# Designing a minibinder against a Rhodobacterales fibronectin-binding protein

Target sequence: MTHPFPTRREVLGSLLAAAVFAGAAAAQSISGSYRAEGRNPDGSTYSGTVQINDNGGVVEMNWQVGAQAYAGTGTRNGDVVWVDWGDTYPVVYVRMPSGELHGTWSNGRALERLIP

Starting binder: QEELEEFIEEAAEALKEYNEDGAEQLKEFAYFLMDGGASPRNIAIAMYELMVSMLKPYIEDEEVKELIEYFKELLEKFLEENQ

Structure prediction before any mutation:
Amino acid sequence: MTHPFPTRREVLGSLLAAAVFAGAAAAQSISGSYRAEGRNPDGSTYSGTVQINDNGGVVEMNWQVGAQAYAGTGTRNGDVVWVDWGDTYPVVYVRMPSGELHGTWSNGRALERLIP
Amino acid sequence: QEELEEFIEEAAEALKEYNEDGAEQLKEFAYFLMDGGASPRNIAIAMYELMVSMLKPYIEDEEVKELIEYFKELLEKFLEENQ
């Protein structure tokens, strides 16, 4: 027995982003090593590193924050990146003119900068 | 810029009925991106992704489905006016 509503919305959301920004898929790759500087949902700060593999807008991310390692997969459309890392809420980044990625996780409660 | 700020406020106000804290978080994210130099287009797209995420737990509610379609239409209009 299937529950199509959540699946339909996730697919619809992704299709909307792809359809509206079809030309943006040709934007520059974000592959590389980044230093992460962030604010947790409770307001405390953290730092770490992130490795990003971007193959034509299919992204893989690997974070290291202290002793903790996290992994995620997602998509990039132009300068906007959506990542599923196993939490209920995604990470959303935007690539800045500087080359940094600025984003949010924990449904807007946390902010993060990725510095190449 | 003035048009982006109107988009931000309209989106946050519409979300506020369902998630008051989320509306404030949406605005904080938008201004965080703005301070980093993100284009209005990229800010609006990223805001849409966050808004959908915030409404996902309530997706079975028909009013929520309608709100998401409203945000989609608002985004599409903004993008047409801002390239």

All structures and binding outcomes below were predicted computationally, and none was measured in an experiment.

## 1. F29L+P57A

F29L+P57A appeared to compromise predicted binding. In the binder's helix 2, F29 had rested on target strand residues V92, G103 and T104, whereas leucine reached only T104. Loop position 57 made no lasting contact in either form, so losing the broad ring was the likelier cause. The starting design was kept.

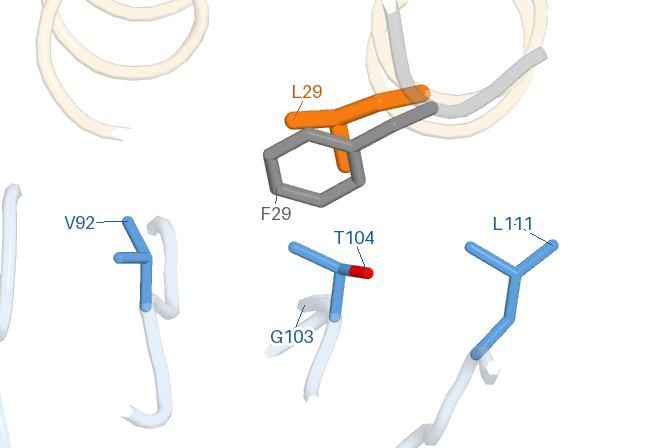
F29L near target V92, G103 and T104, with the old side chain gray, the new one orange and target residues blue. Throughout, dashed lines are the polar contacts of just the one model drawn; some don't hold up in repeat predictions, and the text doesn't count them.

## 2. N42K+E60Q+E69S

This mutant was predicted to associate far less readily than the starting design. N42, in helix 3, had hydrogen-bonded to target D79 and lain against V80 and V94. Lysine formed a salt bridge with D79 but left V80, and the binder moved. Positions 60 and 69 lay outside the interface. The new charge pair evidently did not compensate for the other changes.

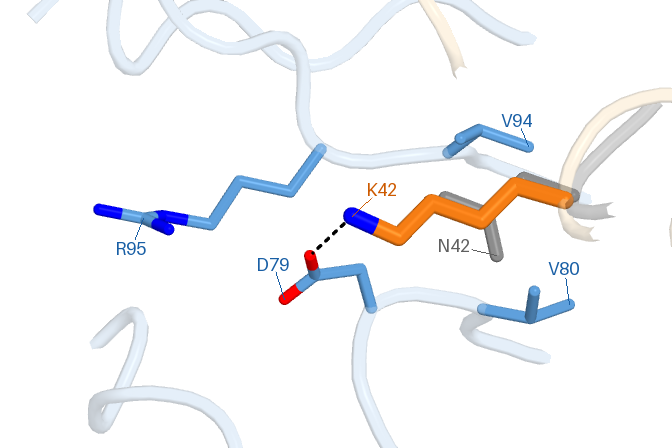
N42K beside target D79, V80 and V94.

## 3. G36M+S53K+I59Y

G36M+S53K+I59Y was predicted to be strongly affinity-reducing, and no reliable complex emerged. In helix 3, S53 had touched target P90 and hydrogen-bonded to N107. G36, in helix 2, had grazed target M96, P97 and H102, while loop residue I59 made no lasting contact. Long side chains at 36 or 53 may have crowded the interface.

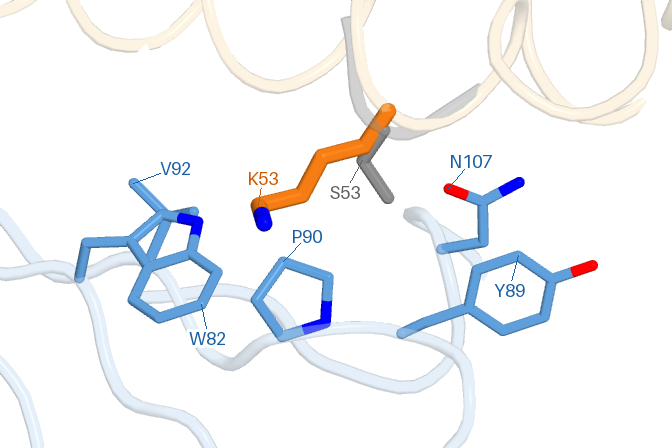
S53K overlaid on the earlier complex, near target W82, P90 and N107.

## 4. G36V+R41I+S53Q

These substitutions seemed to hurt predicted binding badly, again leaving the binder's placement uncertain. Positions 36 and 53 were enlarged once more, and helix 3 lost the arginine that had leaned on target F21. Crowding remained plausible but was not isolated.

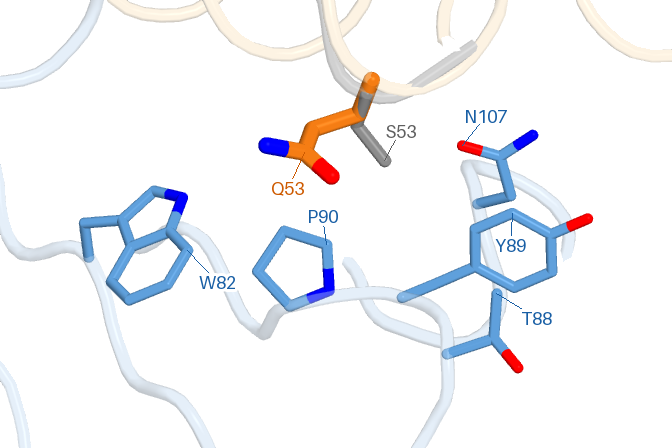
S53Q overlaid on the earlier complex, near target Y89, P90 and N107.

## 5. D21E+Q25N+S53G

With D21E+Q25N+S53G, predicted binding moved upward. In helix 2, the shorter N25 kept glutamine's contacts with target G108 and R109 and added a hydrogen bond to the N107 backbone. E21 just reached target R109, which aspartate had not. G53 gave up serine's bond to N107 but may have let helix 3 settle more easily beside target W82, Y89 and P90. All three were carried forward as the best design so far.

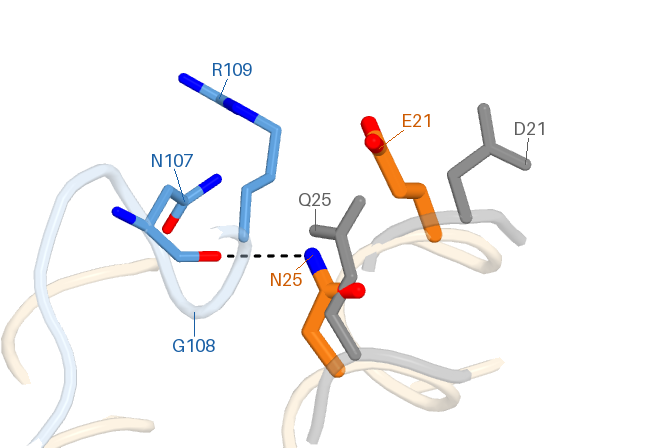
Q25N and D21E beside target N107, G108 and R109.

## 6. L50N+P57S

L50N+P57S appeared to weaken binding in the model. L50, in helix 3, had rested against target T104 and G108, but asparagine only skimmed V92 and T104. Serine exchanged proline's contact with target Y89 for a faint one with T88. Both polar replacements probably gave up useful nonpolar packing.

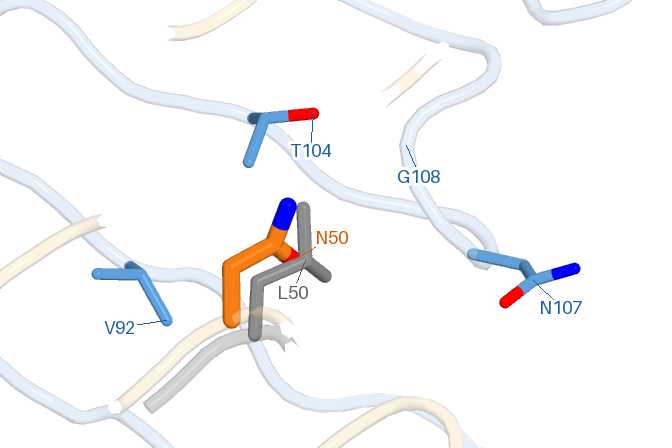
L50N near target V92, T104 and G108.

## 7. E49K+P57L

This mutant was predicted to associate more readily than the best design so far. In helix 3, E49 had contacted target A17, W82 and V92; lysine lay against V80 and W82, a surface that may suit its long hydrocarbon stem. L57 met target T88 in place of Y89. Elsewhere, binder N19 gained a hydrogen bond to target N107, F29 reached H102 and L50 reached V92, although some other contacts lapsed. Both substitutions were retained in the new best design so far, with their separate contributions unknown.

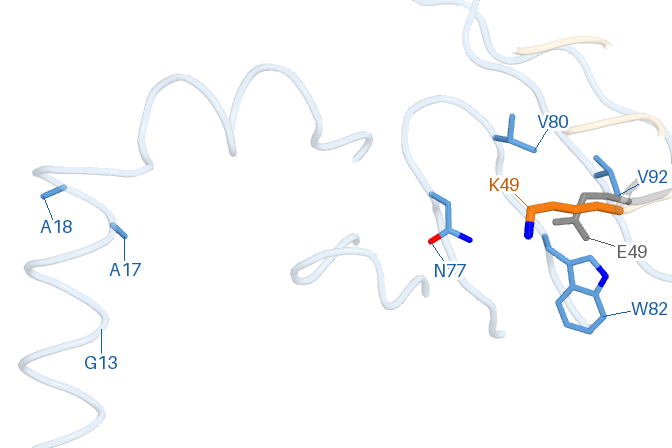
E49K near target A17, V80, W82 and V92.

## 8. F32R+L50H

The prediction classed F32R+L50H as affinity-reducing. F32, in helix 2, had covered target H102, L111 and E112. Arginine lost these contacts and put a positive charge near target R39, whose salt bridge with binder E28 disappeared. H50 kept leucine's partners and hydrogen-bonded to the target V92 backbone, apparently too little to offset the lost packing and likely repulsion.

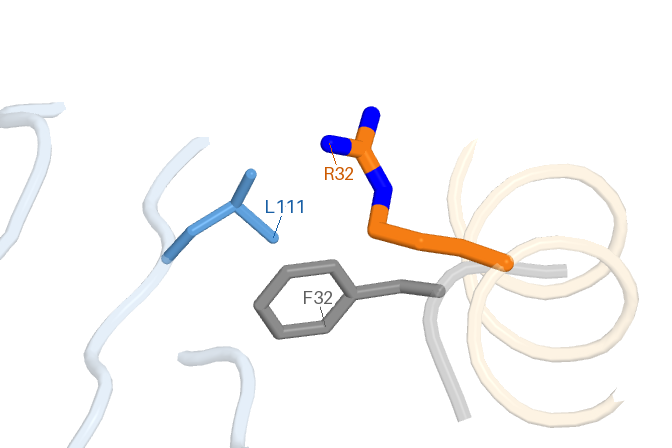
F32R near target L111, with the earlier binder overlaid on the new pose.

## 9. F32P+K56G

F32P+K56G seemed to hurt modelled binding. Proline, which tends to disrupt helices, kept none of F32's contacts, and G56 lost lysine's contact with target T88. Binder E28 again parted from target R39, suggesting that F32 also helped seat its neighbors.

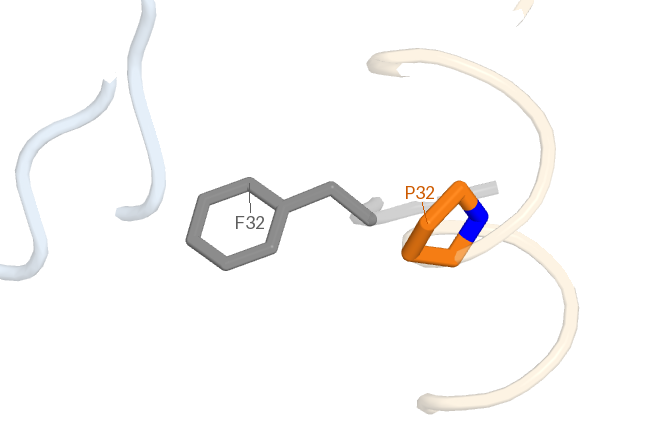
F32P, with the earlier binder overlaid on the new pose and no target residue near enough to show.

## 10. N19D+E21D+L33A

Predicted binding fell steeply with N19D+E21D+L33A. Loop residue 19 lost its hydrogen bond to target N107, and the shorter D21 lost the salt bridge that E21 by then made with target R109. In helix 2, L33 had nestled against target V94 and H102, which alanine scarcely reached. Any of these losses could have contributed.

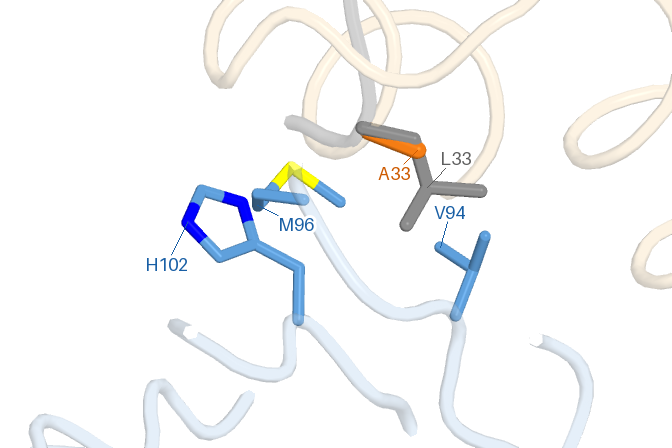
L33A near target V94, M96 and H102, with the earlier binder overlaid on the new pose.

## 11. E21R+F29L+A38Q

E21R+F29L+A38Q appeared to compromise predicted binding severely. R21 replaced the salt bridge to target R109 with a like-charged contact, and L29 left target V92 and T104. Loop residue 38 traded alanine's contact with target M96 for hydrogen bonds to D79 and the R95 backbone. The binder shifted, and its new polar bonds apparently could not replace the original fit.

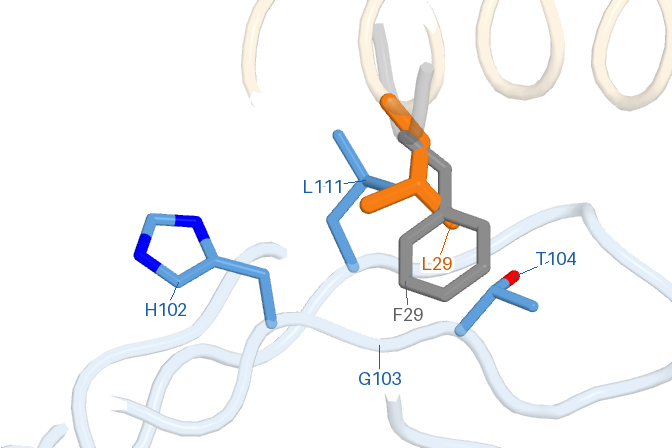
F29L near target H102, G103 and T104, with the earlier binder overlaid on the new pose.

## 12. F29V+L33A

This mutant was predicted to bind far less readily than the best design so far, and could not be placed reliably. Both substitutions shrank side chains that had covered target V92, V94 and H102 to T104, probably hollowing out the center of the interface.

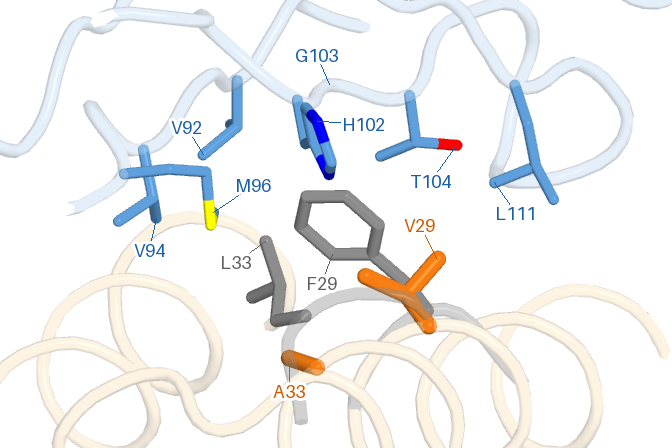
F29V+L33A overlaid on the earlier complex, near target V92, V94, H102 and T104.

## 13. L33Q+A46L

L33Q+A46L was computed to be strongly affinity-reducing and gave no dependable complex. Glutamine put a polar amide where leucine had met target V94 and H102. A46, in helix 3, had lightly touched target V80, V92 and V94, perhaps leaving too little room for leucine.

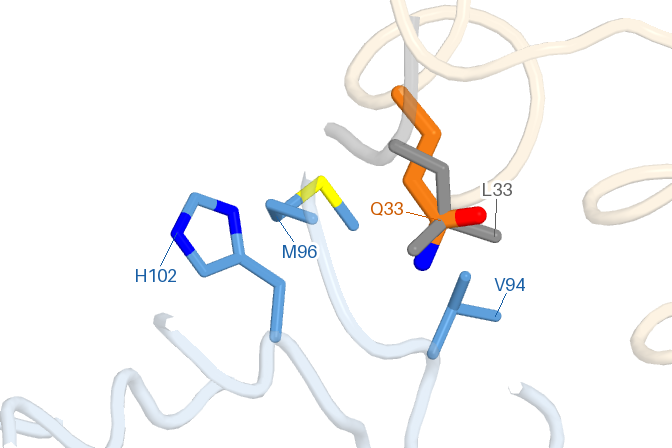
L33Q overlaid on the earlier complex, near target V94, M96 and H102.

## 14. N25D+F29E

N25D+F29E seemed to hurt predicted binding greatly, and the binding position became uncertain. Aspartate lacks the amide hydrogens that N25 may have offered the target N107 backbone. Glutamate replaced the F29 ring with a charge that would be costly to bury against target V92 and G103.

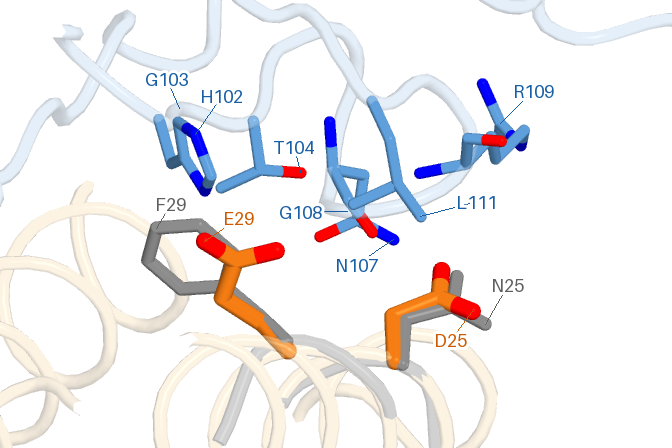
F29E and N25D overlaid on the earlier complex, near target G103, T104, N107 and G108.

## 15. N19L+I45F

The predicted direction for N19L+I45F was downward. Leucine could not keep N19's hydrogen bond to target N107, and binder E21 lost target R109. In helix 3, F45 kept isoleucine's contact with target V80 and added N77, but this apparently did not make up for the polar losses.

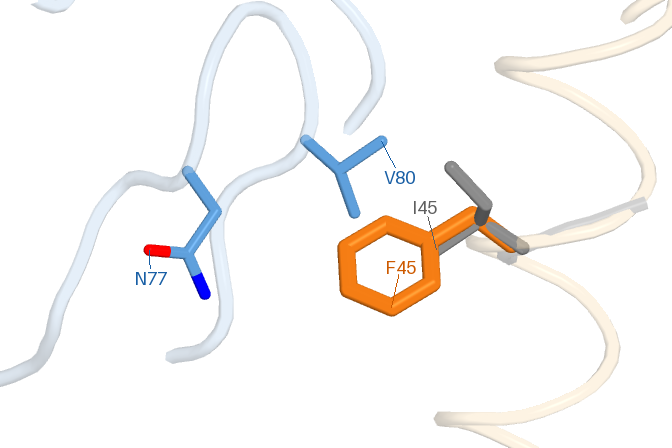
I45F beside target N77 and V80, with the earlier binder overlaid on the new pose.

## 16. N42G+K49G+G53I

N42G+K49G+G53I appeared to weaken predicted binding. The glycines removed the hydrogen bond to target D79 and most packing against V80 and W82, and may have loosened helix 3. I53 pressed against target W82, Y89 and P90, but the binder moved, and N19 and N25 lost their bonds to target N107.

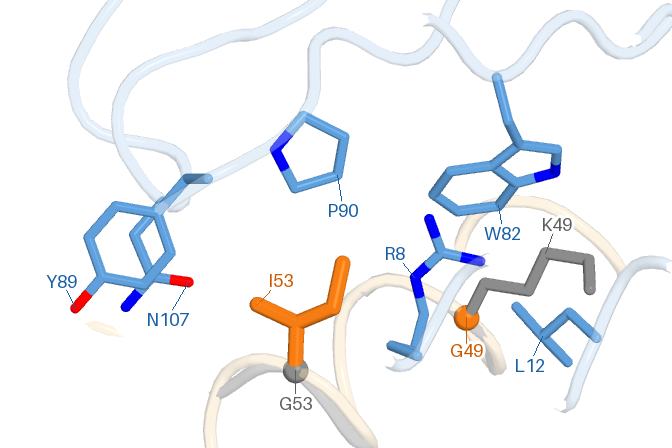
G53I and K49G near target W82, Y89 and P90, with the earlier binder overlaid on the new pose.

## 17. N19S+I45T+L50N

This mutant was predicted to associate much less readily than the best design so far. S19 lost the bond to target N107, and N50 again only skimmed target V92 and T104. T45 still touched target V80, though with less nonpolar surface than isoleucine. These losses probably added up.

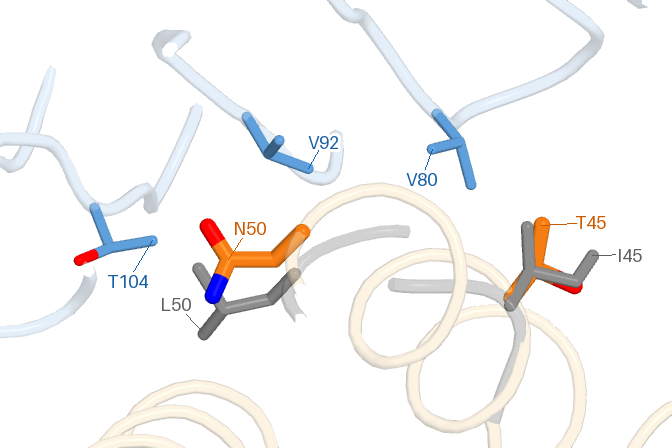
L50N and I45T near target V80, V92 and T104, with the earlier binder overlaid on the new pose.

## 18. N19D+F29S

The model classed N19D+F29S as strongly affinity-reducing. D19 kept the hydrogen bond to target N107 this time. S29 hydrogen-bonded to target T104 but left V92, H102 and G103, making the missing ring the likelier cause.

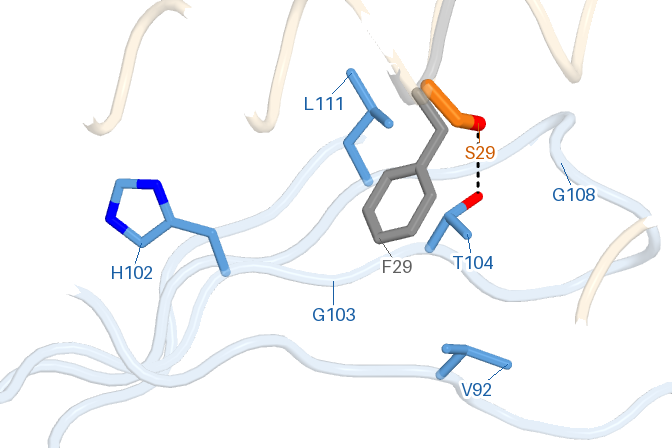
F29S near target V92, H102, G103 and T104.

## The best design

The best design overall was the seventh mutant, carrying D21E+Q25N+E49K+S53G+P57L. It was predicted to bind better than the starting design, with a confidently modelled interface.

Final binder: QEELEEFIEEAAEALKEYNEEGAENLKEFAYFLMDGGASPRNIAIAMYKLMVGMLKLYIEDEEVKELIEYFKELLEKFLEENQ

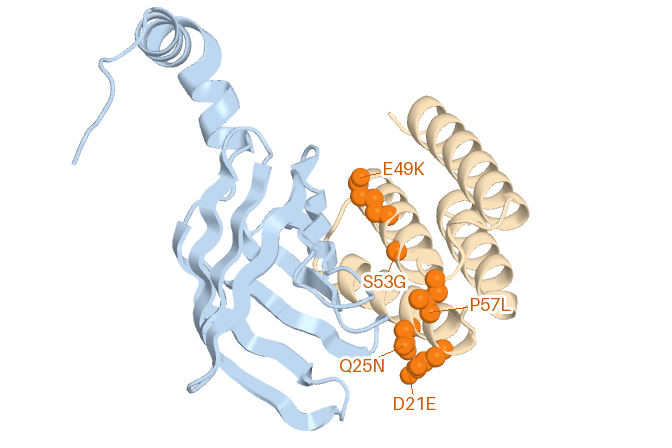
The final complex, with the target pale blue, the binder pale orange and side chains that differ from the start as orange spheres.

## What the target favors

The predictions favored a hydrophobic center laid across the target's strands: binder F29 over V92 and H102 to T104, F32 against H102, L111 and E112, L33 against V94 and H102, and L50 against V92 and T104. Every mutant that altered one of these fared worse, although always alongside other substitutions.

Around this center, the favored design placed binder amides N19 and N25 at target N107, and N42 at target D79. Acidic binder residues E21 and E28 paired with target R109 and R39. The binder's I45 and K49 covered the target's V80 and W82 patch, L57 met target T88, and positions 36, 46 and 53 stayed small.

The predictions argued against shrinking the central side chains or making them polar, against bulk at the small positions, and against positive charge near target R39 or R109. New hydrogen bonds and salt bridges did not rescue mutants that had lost central packing or shifted on the target.